Designing a minibinder against a Galdieria 5'-deoxynucleotidase

The target was a 5'-deoxynucleotidase from Galdieria, with this sequence: MNSDTEPLCFTENEASSSNLLEFLLLCGKLKETKRKGWVDHHIRYPESVSDHMYRMALFCFCSCPNHLNRDKLVKLALVHDLGESLVGDITPHDGISPEEKNRKEAEAFRKIRDEYLSSCTVGQELYDLWNEYENNLSEEAKFVKQVDKLEMLIQAFEYERDQHMDLSDFFMSSSHCIHNDKLLGILKLLQARRGEWRRSIR

The starting binder was an 85-residue miniprotein: SGNYDAMNIKELMEALKEEYVELEERKAAGDDDPEMLALIEEVERFYSAYQDSKDNMPPGAPNAEEIEQQFMAEAARLIRAMEAL

This is the structural model for those sequences.
Amino acid sequence: MNSDTEPLCFTENEASSSNLLEFLLLCGKLKETKRKGWVDHHIRYPESVSDHMYRMALFCFCSCPNHLNRDKLVKLALVHDLGESLVGDITPHDGISPEEKNRKEAEAFRKIRDEYLSSCTVGQELYDLWNEYENNLSEEAKFVKQVDKLEMLIQAFEYERDQHMDLSDFFMSSSHCIHNDKLLGILKLLQARRGEWRRSIR
Amino acid sequence: SGNYDAMNIKELMEALKEEYVELEERKAAGDDDPEMLALIEEVERFYSAYQDSKDNMPPGAPNAEEIEQQFMAEAARLIRAMEAL
């Protein structure tokens, strides 16, 4: 099958359907993968990687600037952490450099493309989306990286409120990453809500 | 403010957080003092660099103690700057 006739998704034979099922089972692992930052802070019932990716995508859908491609934003959000289904949540205690972490993620996406989705072009699209996000290759990728941080900060506030934790270090380390005017407006509202809550429990 | 020179890194980072939270509450209440806003951003960049260093430090790095001392000195400087506001 040449690239001009290769389908966007799987073909309708049993091997392609079996590969798609295996890919969906792999995606299911993201529902079981707890976000490491919350685990490290002893959050009870921490969200999964897939929970985070879902709210990011919805956030992107609702907040897309007029000059950016909304479908691209949503795809970037849904795909950027997909490789964690294979490599898991790599920690600093593993002694793995940022460069090696990136290499392991690239290998994961190549495996998805070449082994799980080999009969169609969508596997390459997933790899290209991850690469676009990882390397900041577009204004869409730069926006979604800010949404990633802001979604995390929203989650941090929810945990602070519900579990009476101090998660100020997340705000301190990540607030400066947000510079898009609309997202800064949302951050300001979040911090005002956080301040009201802190005052209400004193 | 002399006590910051005697603190370990954990104590300094807790003190830094306490001062940061107070400034963020002032900002959330509508204080737009440019000096305060610039200092908040400086603290955020510093803390991000500290977290990156902590997360990416190789086990047993030969200059780990020197790097830690550099972060401690900068934290103390930032705490004093926030207190001066």

All structures and binding effects described here were computed, and none was measured.

Candidate 1. The first swaps were E to D at position 25 and A to S at position 28, in the binder's first helix. E25 had formed a salt bridge with target R202, and A28 had grazed target Q191 and A192. The pair was predicted to enhance affinity and became the baseline, the design on which further swaps were made. D25 bridged to both R198 and R202, while S28 hydrogen-bonded to R199. A short acid and a small hydroxyl seemed to suit this arginine cluster, though their shares of the gain could not be separated.

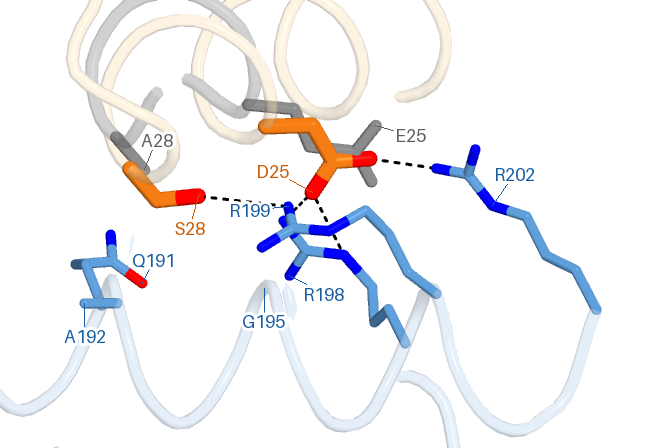
E to D at position 25 and A to S at position 28 are shown near target R198, R199 and R202, with old side chains gray, new ones orange and target residues blue. Dashes in these pictures mark polar contacts in a single prediction; the discussion ignores those that don't recur across predictions.

Candidate 2. The swap was E to A at position 65, in the third helix, where E65 had made no lasting contact with the target. This binder was expected to bind about as avidly as the baseline, which was retained. A65 also stayed clear of the target, so the charge removed had probably played little part in the interface.

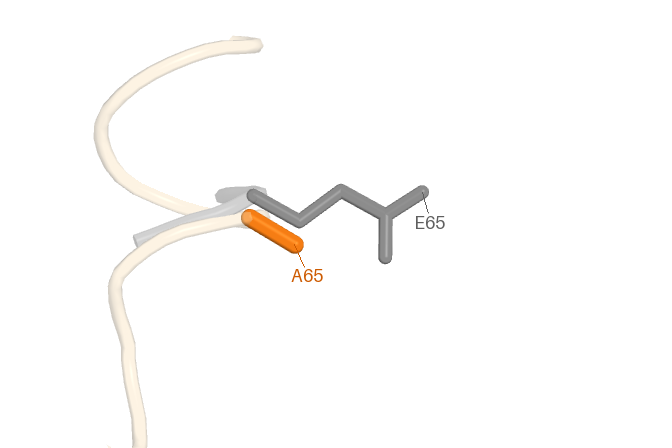
E to A at position 65 is shown with no target residue close enough to draw.

Candidate 3. The swap was Y to M at position 20, in the first helix, where Y20 had rested against target M172. Introducing it lowered the predicted affinity, and it was dropped. M20 still met M172, and binder E24 traded its hydrogen bond to target Q191 for salt bridges with R194 and R198, while D25 gained one with R199. The added charge pairs apparently could not make up for replacing a broad, rigid ring with a thin, flexible chain.

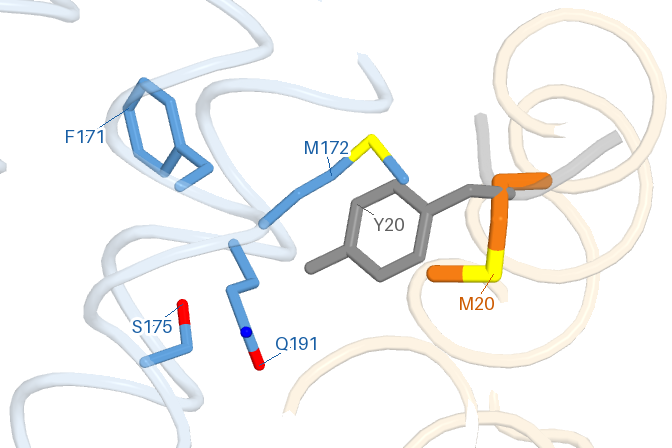
Y to M at position 20 is shown with target F171, M172, S175 and Q191.

Candidate 4. Next came Y to W at position 20, again replacing the ring that lay against target M172. The computed effect on binding was favorable, and W20 joined the baseline. It contacted target F171 as well as M172, and binder D25 gained a salt bridge with R199. Since that bridge had also appeared with methionine, the likelier explanation was that the larger ring covered more of this hydrophobic patch.

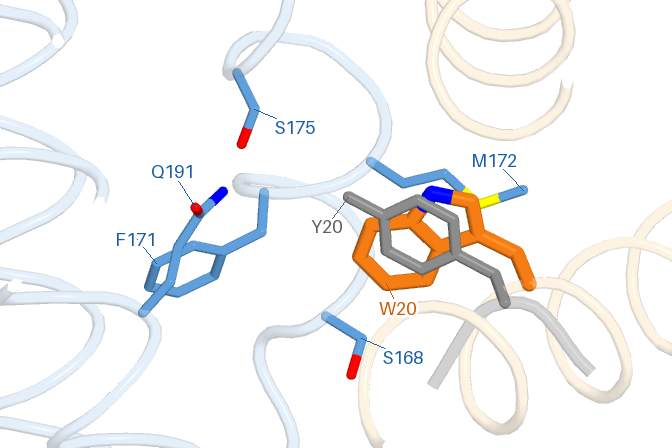
Y to W at position 20 is shown with target S168, F171, M172, S175 and Q191.

Candidate 5. The swap was D to S at position 25. D25 had leaned on target R199 and formed salt bridges with R199 and R202. The model suggested that this change would compromise binding, so D25 stayed. S25 only brushed R199 and made neither bridge. A neutral hydroxyl was presumably a poor substitute for a negative charge among these arginines.

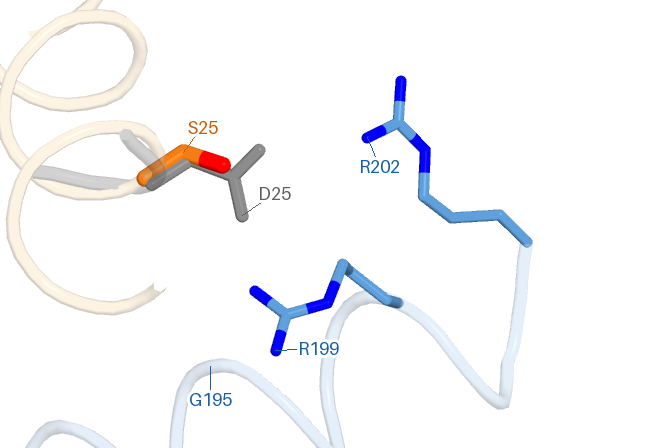
D to S at position 25 is shown with target G195, R199 and R202.

Candidate 6. The swap was S to E at position 28, where S28 had hydrogen-bonded to target R199. This substitution was predicted to reduce affinity sharply and was discarded. E28 formed a salt bridge with R199, but binder D25 lost its own bridge to that residue. The two acids may have competed for one arginine, and glutamate may have been too long for a spot so close to the target helix. A new salt bridge need not be a net gain.

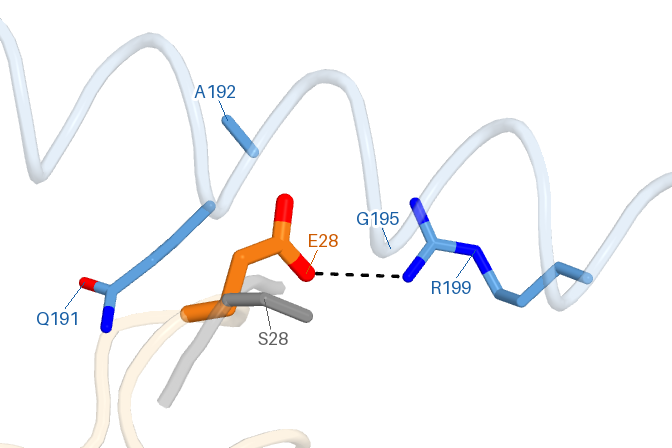
S to E at position 28 is shown with target Q191, A192, G195 and R199.

Candidate 7. The swaps were V to N at position 43 and Y to W at position 47, in the second helix. V43 had skimmed target M172, while Y47 had hydrogen-bonded to D169 and lain across M172 and S173. This binder was expected to bind far less avidly than the baseline and was set aside. N43 still skimmed M172. W47 touched the same residues as the tyrosine but hydrogen-bonded to S173 instead, and binder L16 and S48 lost contact with M172 and S173, respectively. The bulkier ring may have crowded its neighbors, although the polar N43 could also have been responsible.

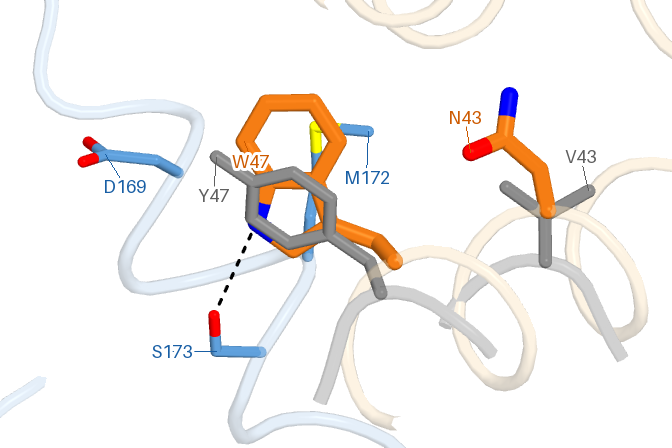
Y to W at position 47 and V to N at position 43 are shown with target D169, M172 and S173.

Candidate 8. The swap was L to Y at position 16, in the first helix, where L16 had sat against target M172. Introducing it kept the predicted affinity about level, and the baseline stood. Y16 also met M172, while binder E44 lost its hydrogen bond to the backbone of target H176. The ring reached no new partner, which may be why its extra size brought no benefit.

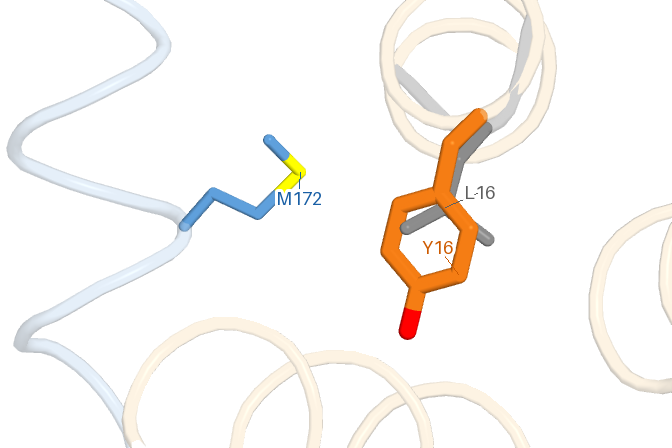
L to Y at position 16 is shown with target M172.

Candidate 9. The swap was E to S at position 44, in the second helix. E44 had lain along target M172 and H176 and hydrogen-bonded to the H176 backbone. The computed effect was strongly unfavorable, so E44 remained. S44 hydrogen-bonded to the M172 backbone and to H176, which it still touched, but it no longer nestled against M172, and binder S28 lost its bond to R199. Glutamate's length probably filled space that serine could not, whatever hydrogen bonds serine made.

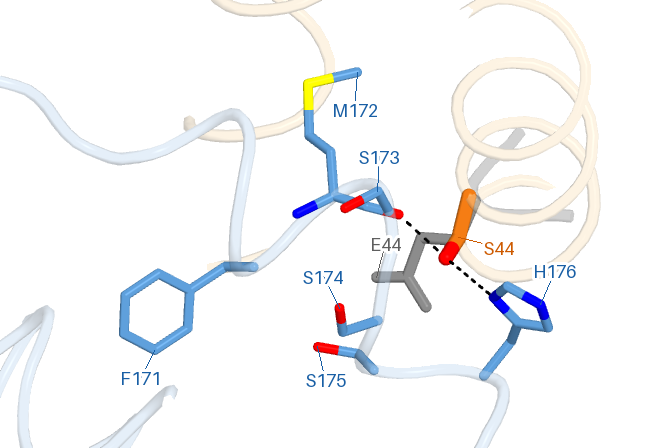
E to S at position 44 is shown with target residues F171 through H176.

Candidate 10. The swaps were E to V at position 24 and A to L at position 29. In the baseline, E24 had made only glancing contact with target Q191, as had A29 with R199. Binding was predicted to suffer, and neither swap was kept. V24 remained marginal and L29 pressed against R199; binder E22 gained a salt bridge with R202, but S28 lost its bond to R199. Leucine may have disturbed that arginine, or losing an acid beside a basic patch may have been the cost.

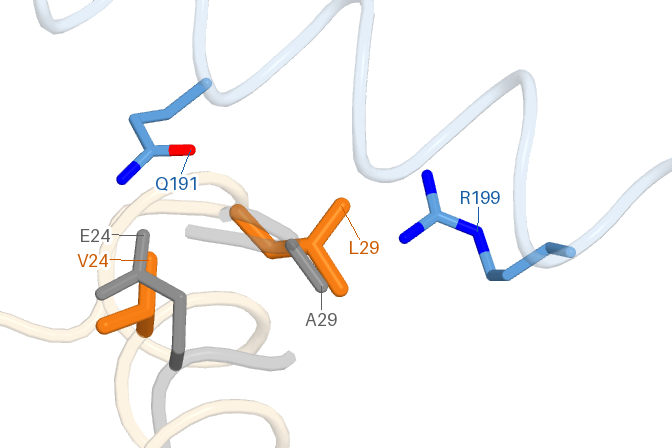
E to V at position 24 and A to L at position 29 are shown with target Q191 and R199.

Candidate 11. The swap was K to L at position 17, in the first helix. K17 had touched target S168 and M172 and formed a salt bridge with D169. The substitution reduced the modelled affinity and was not adopted. L17 touched the same residues but could not pair with the charge on D169. Binder L16 lost contact with M172, E44 lost its backbone bond to H176, and D25 switched its bridge from R199 to R198. These wider shifts may have mattered as much as the missing charge.

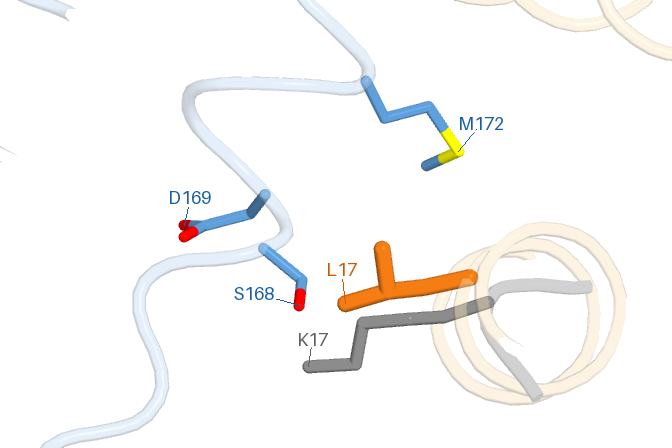
K to L at position 17 is shown with target S168, D169 and M172.

Candidate 12. The swaps were S to F at position 28 and Y to N at position 47. S28 had hydrogen-bonded to target R199, and Y47 had bonded to D169 while covering M172 and S173. This binder was expected to bind much less avidly, so the baseline held. F28 lay against Q191 without the R199 bond, and N47 touched M172 and bonded to S173 rather than D169. Binder D25 also lost its bridge to R199, and E44 lost its hold on M172 and the H176 backbone. Either the added bulk at 28 or the missing ring at 47 could have caused the drop.

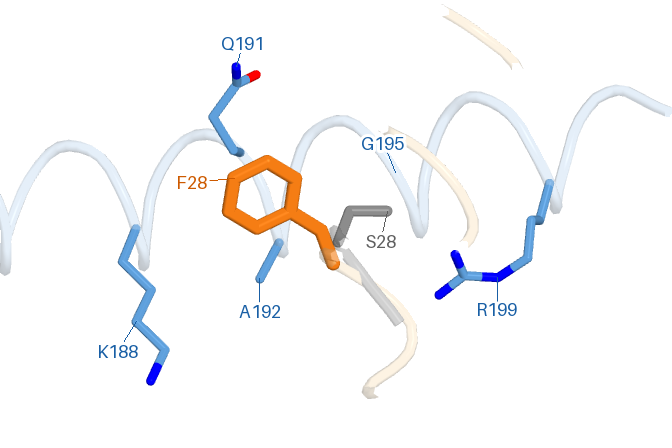
S to F at position 28 is shown with target K188, Q191, A192, G195 and R199.

Candidate 13. The swap was K to M at position 27, in the first helix, where K27 had only brushed target Q191. Introducing it raised the predicted affinity, and M27 entered the baseline. Its own contact with Q191 was just as slight, so direct packing did not explain the gain. Binder E24, however, formed a salt bridge with target R194, while S48 lost contact with S173. Removing a positive charge may have freed E24 or eased repulsion from the target's arginines.

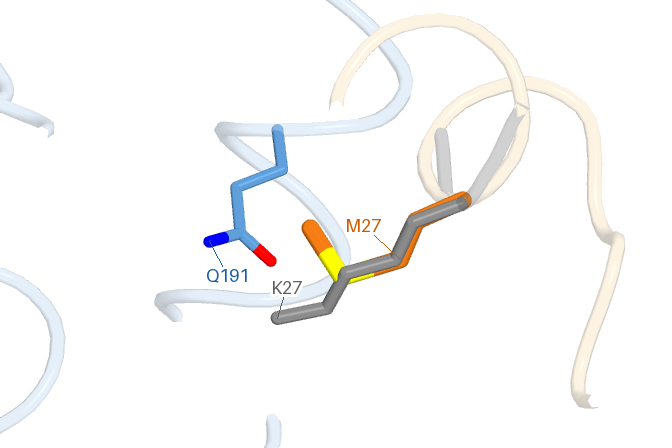
K to M at position 27 is shown with target Q191.

Candidate 14. The swaps were L to M at position 16 and D to A at position 55. L16 had contacted target M172, and D55, in the second helix, had contacted P92. The computed effect was roughly neutral, and the baseline was unchanged. M16 and A55 kept those same partners, suggesting that both sites supplied simple surface contact that several side chains could provide.

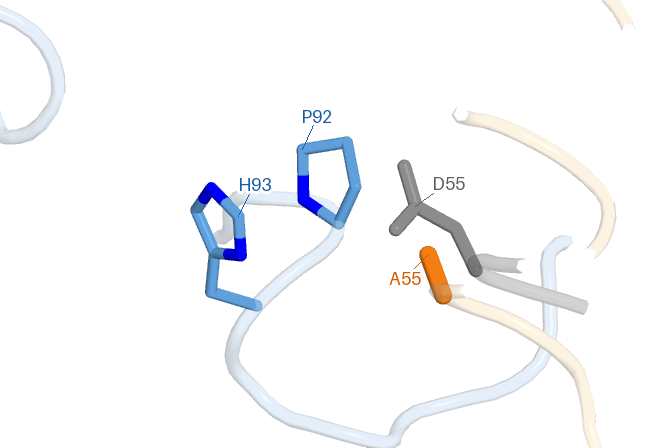
D to A at position 55 is shown with target P92 and H93.

Candidate 15. The swaps were E to Q at position 24 and S to N at position 28. E24 had formed a salt bridge with target R194, and S28 a hydrogen bond with R199. The model indicated that binding would be severely compromised, and both swaps were dropped. Q24 bonded to Q191 instead, and N28 settled against Q191 and A192. Binder D25 lost its backbone bond to R199 and its bridge to R202, and N56 lost contact with P98. The grip on the arginines seemed to have loosened, though neither swap could be singled out.

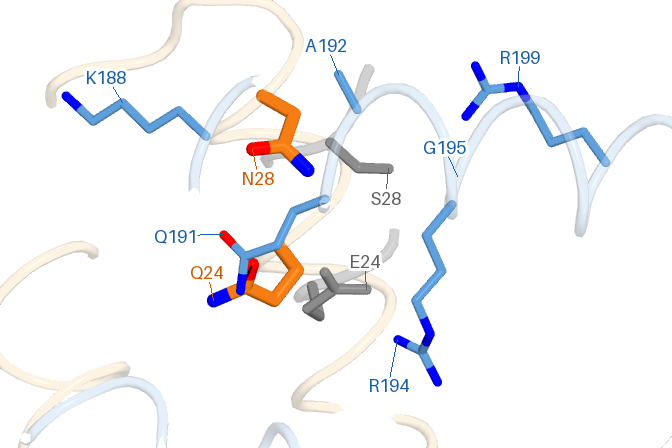
S to N at position 28 and E to Q at position 24 are shown with target Q191, A192, R194 and R199.

Candidate 16. The swap was D to A at position 55, this time alone, at the residue lying against target P92. It was predicted to be about neutral for affinity, and D55 stayed. A55 preserved the contact. Proline offers no charge to pair with, which probably explained why the acid was dispensable.

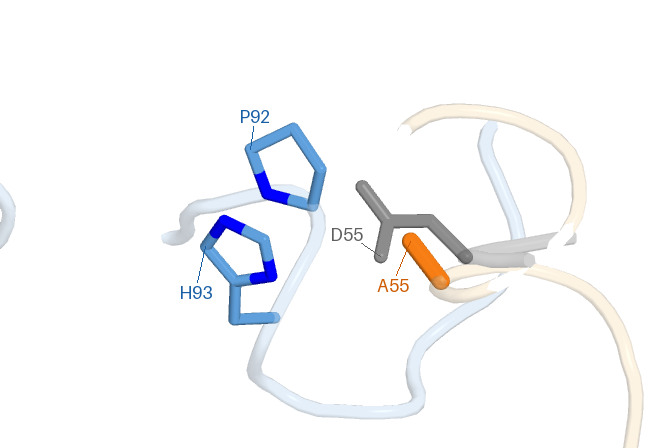
D to A at position 55 is shown with target P92 and H93.

Candidate 17. The swaps were L to M at position 16 and K to L at position 17. Both original residues had touched target M172, and K17 had bridged to D169. This binder was expected to bind about as avidly as the baseline, which stayed in place. M16 only grazed M172, while L17 contacted S168, D169 and M172. L17 alone had been unfavorable in candidate 11, so its cost apparently depended on context, perhaps on M16 or the since-added M27. The contacts did not settle which.

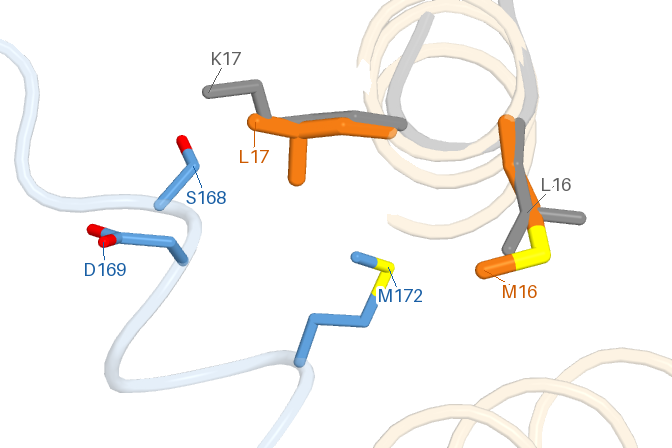
K to L at position 17 and L to M at position 16 are shown with target S168, D169 and M172.

The best design was candidate 13, which carried Y to W at position 20, E to D at position 25, K to M at position 27 and A to S at position 28. It was predicted to bind far better than the starting binder, and its interface was modelled with confidence. Its sequence was: SGNYDAMNIKELMEALKEEWVELEDRMSAGDDDPEMLALIEEVERFYSAYQDSKDNMPPGAPNAEEIEQQFMAEAARLIRAMEAL

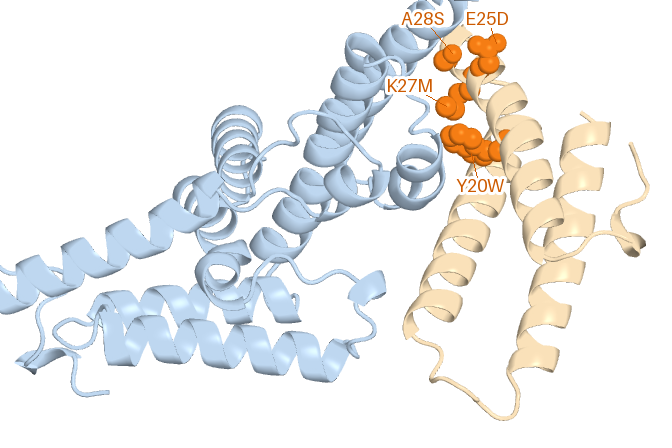
The final complex is shown with the target pale blue, the binder pale orange and the side chains that differ from the start as orange spheres.

The predictions favored a binder that held two regions of this target. The first centered on target M172, with D169, F171, S173 and H176 around it. There they favored a large aromatic at binder position 20, with W ahead of Y and M behind both, and the long E44 rather than a short serine. Y47 appeared worth keeping, although it was only replaced alongside other swaps. K17, paired with D169, was the safer choice at its position, but was not indispensable.

The second region was the basic stretch of target R194, R198, R199 and R202. It favored a short acid at binder position 25, a small serine at 28, uncharged methionine over lysine at 27, and probably an acid at 24. Every candidate with a larger residue than serine at 28 fared far worse in the predictions, so bulk there was a thing to avoid, as was removing the charge at 25. Positions 16, 55 and 65 tolerated the swaps tried but offered no predicted gain.